# Side-chain swaps in a minibinder against holo-[acyl-carrier-protein] synthase

The target is holo-[acyl-carrier-protein] synthase from an unclassified Hydrogenobaculum.

Target sequence: MLGIDIIKNIRIAKALERFGYHFLNRVYTEYEINLCKMNVECLSGRFAAKEASIKAFSFLSIRRFSFRDFEVVKSKNGIPELRIKDAYINDFLKAQKLKPFISISHEKEFSVAVCYITKEERIC

Starting binder sequence: NKLRRYADEIREQGSDDTQDVYLAVIVFIQGDDEESKKLVIDFLKEKEEKLKNNEIFKKILKEVLSQ

Structure prediction before any mutation:
Amino acid sequence: MLGIDIIKNIRIAKALERFGYHFLNRVYTEYEINLCKMNVECLSGRFAAKEASIKAFSFLSIRRFSFRDFEVVKSKNGIPELRIKDAYINDFLKAQKLKPFISISHEKEFSVAVCYITKEERIC
Amino acid sequence: NKLRRYADEIREQGSDDTQDVYLAVIVFIQGDDEESKKLVIDFLKEKEEKLKNNEIFKKILKEVLSQ
Repeated sequence: MLGIDIIKNIRIAKALERFGYHFLNRVYTEYEINLCKMNVECLSGRFAAKEASIKAFSFLSIRRFSFRDFEVVKSKNGIPELRIKDAYINDFLKAQKLKPFISISHEKEFSVAVCYITKEERIC
Repeated sequence: NKLRRYADEIREQGSDDTQDVYLAVIVFIQGDDEESKKLVIDFLKEKEEKLKNNEIFKKILKEVLSQ
């Protein structure tokens, strides 16, 4: 199950200028806002990752997902990781032995992200 | 929800103006406060001149004003 998204960083900058915290609070968690502050690349990469995750998770046919269903955290290695805050969705993933992964890449004008949902058993 | 479908449609148009409208609709759909609704309405009215011939934009503006 795969989702991809790309966005121009300037589009996020425009939304921040126009809507401020009204935009931030609709898309990002408090953790993400505190992590990124007003850094446009940080916010754009996470926007793309959340869009990619919404697309990938739509294949599960559970329900409609929104931006705040996903949280992009920084692991202790500094690598972005996807966290789902909904206990029911986490329980579903465990029961199905599914694990979501994300990756984010940046260029000055663009941010791109992918979300990939795969079975955990393949690790062995 | 009609507005969610229109948001998906306008996102697919891919221009700078239509993508800006998409982000504004996200603010409107996921909000429940009058301040964010006013900000989105004002933004959409500012885009009206550039997007007056865009059928999806007109549907978005009509739906936003009806709520």

All structures and binding effects described here are computational predictions, and none comes from experiment.

## 1. R4->L

R4->L appears, in the prediction, to improve binding to the target. In the starting binder, R4 on helix 1 lies against the target's loop residue R64, placing positive charges close together. Leucine keeps the contact without the charge, and binder D8 gains a salt bridge with R64. Either relief of repulsion or the new pairing could contribute. This candidate becomes the parent, the best design so far and the basis for the next swap.

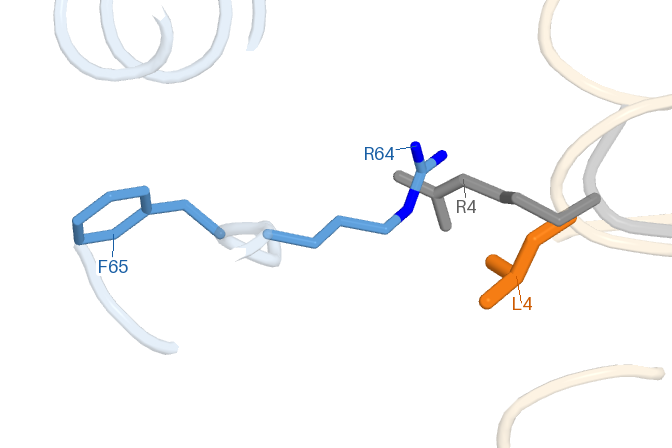
The R4->L site with target R64 and F65, showing the old side chain in gray, the new one in orange and target residues in blue. These views use one predicted model apiece and draw its polar contacts as dashes; a bond that most other predictions lack is treated as absent in the text.

## 2. Q19->I

Within the binder, the Q19->I swap increases predicted affinity for the target. Both side chains rest against target R11 from helix 2, but isoleucine may better suit the hydrocarbon stretch of that arginine.

Nearby contacts also shift. Binder D16 and D20 settle against R11 and binder L23 reaches target A15, while D16 loses its salt bridge with R11 and D20 loses its bridge with target K14. Closer packing plausibly outweighs the lost charge pairs. The new parent carries both L4 and I19.

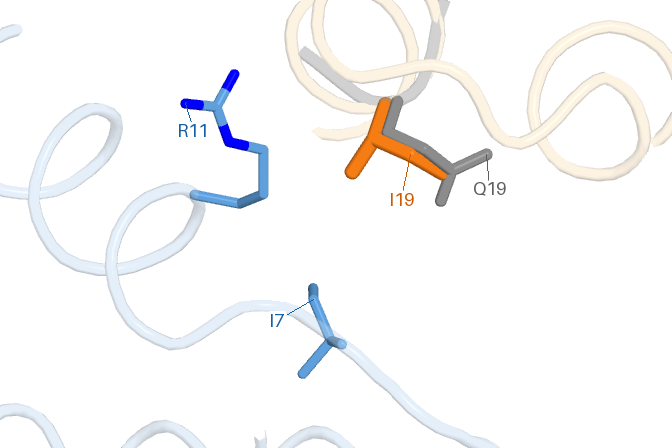
The Q19->I site with target I7 and R11.

## 3. F43->Y

The short version for F43->Y is that predicted binding is likely unchanged. On binder helix 3, either ring lies against target R18 and F19. The added hydroxyl brings no new contact, and the parent keeps F43.

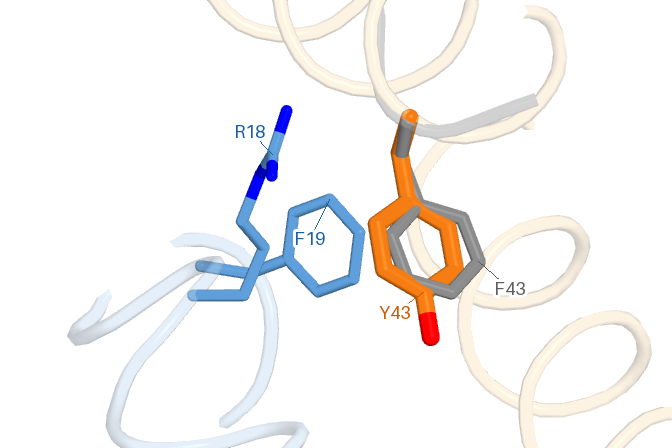
The F43->Y site with target R18 and F19.

## 4. L4->R

For L4->R, the computed consequence for complex formation is no clear difference. Arginine again touches target R64 and restores the like-charge pairing. Because this reverses the first swap without a penalty, the benefit of leucine may depend on the surrounding sequence, and repulsion alone is a doubtful explanation. L4 stays.

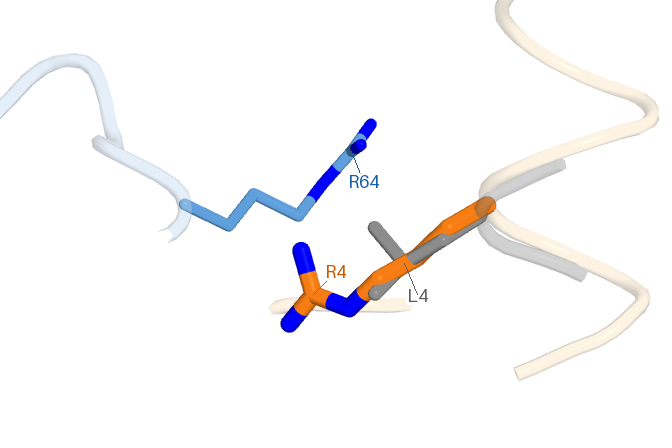
The L4->R site with target R64.

## 5. E46->Y

Set against the parent, the E46->Y variant is predicted to bind about equally well. E46 on binder helix 3 forms a salt bridge with target R18, whereas tyrosine makes no lasting contact. Binder D20 pairs with R18 instead, which may compensate, although the positive binder K47 also comes near that arginine. The swap is not carried forward.

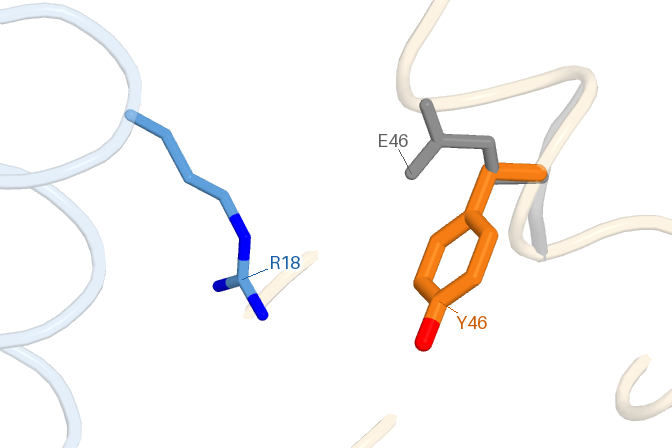
The E46->Y site with target R18.

## 6. I26->W

I26->W appears to impair modelled binding. I26 on binder helix 2 fits against target F47 and F67. Tryptophan keeps F67 but trades F47 for the loop residue S66, and binder Y22 now also touches F67. The large indole ring may be too bulky to sit where isoleucine does. The parent retains I26.

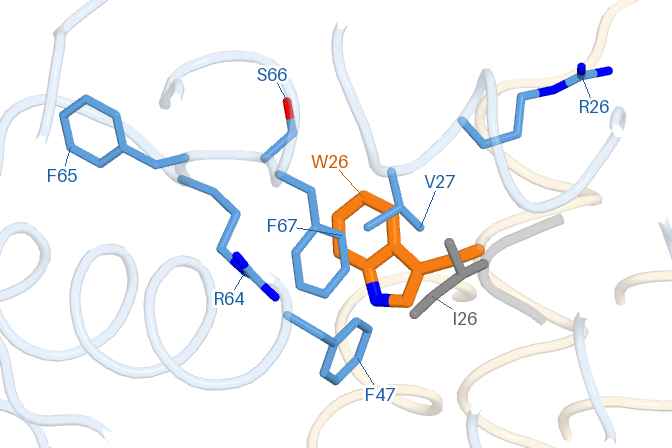
The I26->W site with nearby target residues, including F47, S66 and F67.

## 7. Q30->E

The Q30->E swap does little to the binder's computed affinity. Both side chains lie along target R26 from late in helix 2. Glutamate could in principle pair with the arginine, but no salt bridge appears, and Q30 stays.

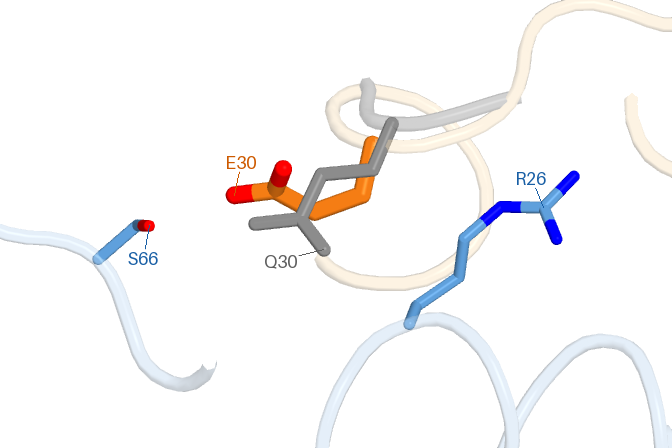
The Q30->E site with target R26 and S66.

## 8. F43->L

For F43->L, the prediction in brief is likely no change in binding. Leucine preserves the contacts with target R18 and F19. Together with the tyrosine result, this suggests that a sizeable hydrophobic surface suffices here, with or without a ring. The parent is unchanged.

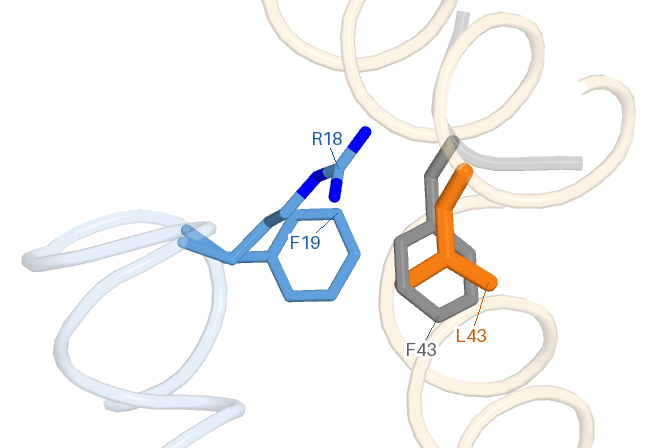
The F43->L site with target R18 and F19.

## 9. D8->E

D8->E brings neither gain nor loss in modelled complex formation. The acid on binder helix 1 bridges to target R64 at either length, perhaps because a loop arginine can adjust its reach. D8 is kept.

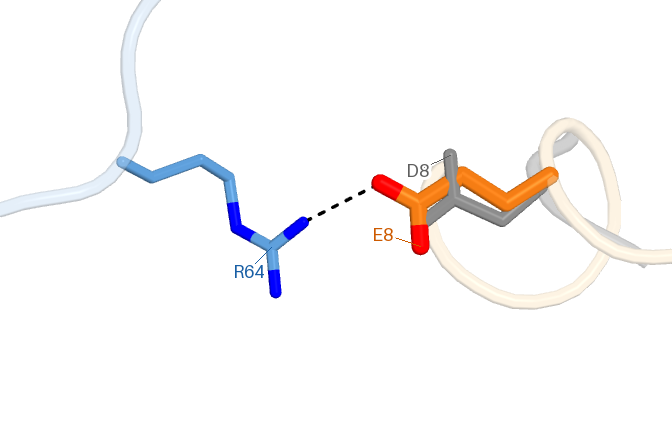
The D8->E site with target R64.

## 10. Q30->S

The Q30->S variant and the parent are expected to bind about the same. The much shorter serine still touches target R26, so the full length of glutamine seems unnecessary. The swap is not adopted.

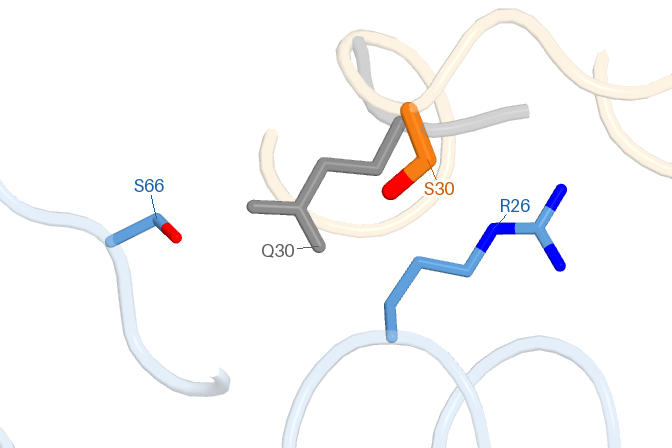
The Q30->S site with target R26 and S66.

## 11. L23->V

L23->V appears to weaken predicted binding. From the middle of binder helix 2, L23 reaches target R11, I12, A15, F23 and F47. Valine retains only F23, and binder I26 also loses touch with F47. The shorter side chain probably leaves this largely hydrophobic pocket underfilled. L23 remains in the parent.

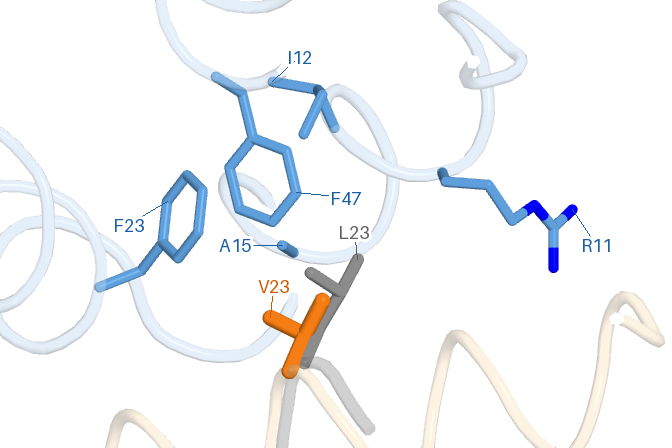
The L23->V site with target R11, I12, A15, F23 and F47.

## 12. D42->E

Within the binder, D42->E leaves predicted affinity essentially unaltered. This helix 3 position only grazes target R18, and lengthening the acid brings no firmer contact. The parent keeps D42.

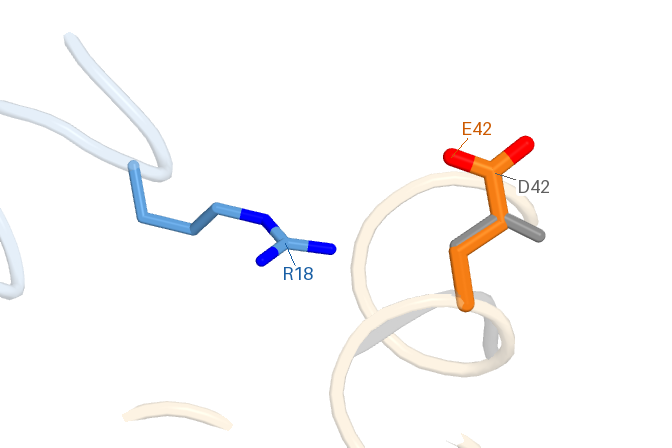
The D42->E site with target R18.

## 13. L4->Y

In short, the model suggests that L4->Y makes no difference to binding. Tyrosine leans against target R64 as leucine does. With I19 present, aliphatic, aromatic and basic side chains all fare alike at binder position 4, and L4 stays.

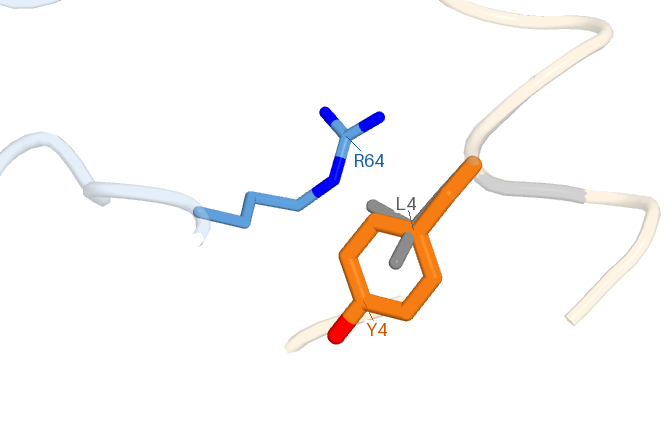
The L4->Y site with target R64.

## 14. I26->V

The computed effect of I26->V on complex formation is negligible. Valine keeps the contact with target F67 and gives up F47. Tryptophan also loses F47, so its penalty more likely reflects bulk than that missing contact alone. I26 is retained.

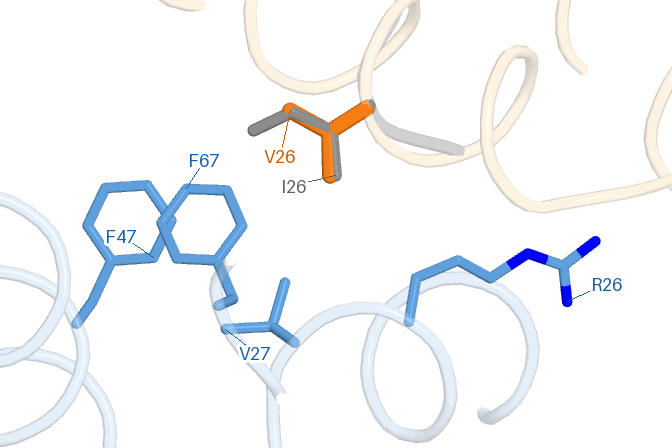
The I26->V site with target R26, V27, F47 and F67.

## 15. Q30->V

Compared with the parent, the Q30->V variant is predicted to bind more weakly. Valine still touches target R26, so the contacts do not explain the loss. Unlike glutamine, glutamate and serine, it is nonpolar and branched at the beta carbon, and either property might fit poorly near this helix end. Q30 stays.

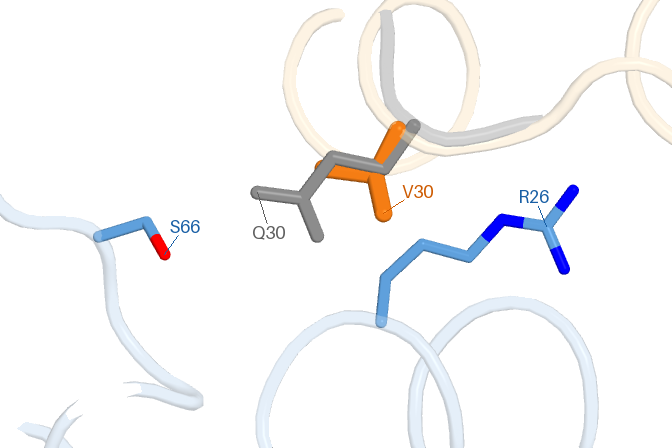
The Q30->V site with target R26 and S66.

## 16. E46->Q

E46->Q appears to have no real effect on computed binding. Glutamine gives up the salt bridge with target R18 and holds no other persistent contact. As with tyrosine, binder D20 pairs with R18 and binder K47 approaches it, and here binder V40 also meets target F19. The substitute pairing may again offset the loss. The parent keeps E46.

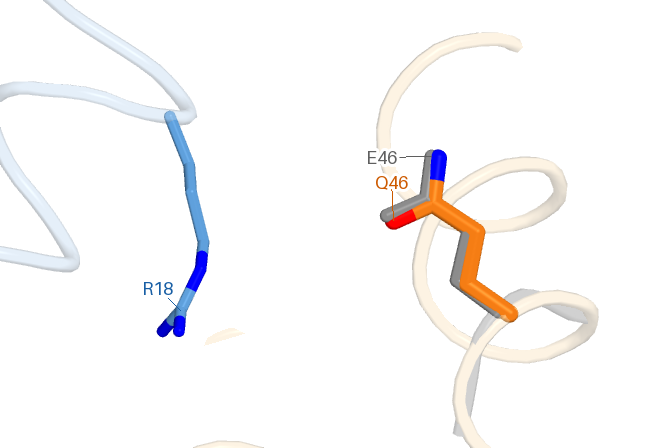
The E46->Q site with target R18.

## The resulting design

The best design carries R4->L and Q19->I. It is predicted to bind far better than the starting binder, and its interface is modelled with confidence.

Final binder sequence: NKLLRYADEIREQGSDDTIDVYLAVIVFIQGDDEESKKLVIDFLKEKEEKLKNNEIFKKILKEVLSQ

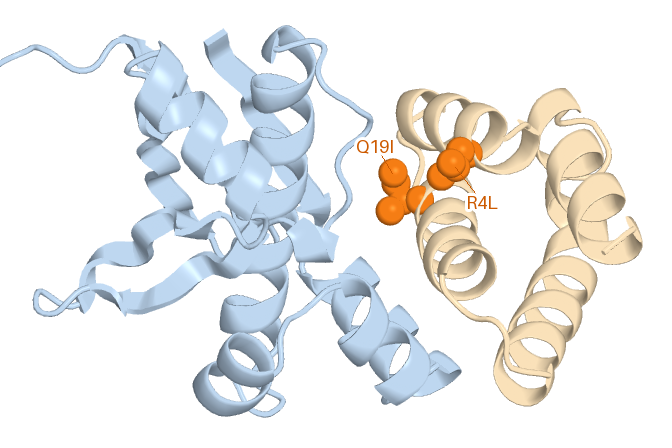
The whole final complex, with the target in pale blue, the binder in pale orange and the R4->L and Q19->I side chains as orange spheres.

## What the predictions favor

The predictions favor a hydrophobic face on binder helix 2, fitted to the target's helices. Position 23 calls for the reach of leucine into the pocket around target I12, A15, F23 and F47. Position 26 suits a compact isoleucine or valine against target F67, and position 19 favors isoleucine over glutamine beside target R11. Binder A24, V27 and L39, which are not varied here, extend this surface across target F19, H22 and F23. Position 43 accepts phenylalanine, tyrosine or leucine.

Around this core, the modelled interface pairs binder acids with target bases: D8 with R64, D16 with K8, D20 with R11, D33 with R26 and E46 with R18. Binder R11 and Y22 engage target E51. Position 8 takes either acid, while the charge at 46 seems dispensable, possibly because D20 can stand in. Leucine is a reasonable choice at 4, although its advantage disappears once I19 is present, and position 30 accepts each polar side chain tried.

The predictions argue against shortening binder L23 to valine, enlarging I26 to tryptophan and placing valine at position 30.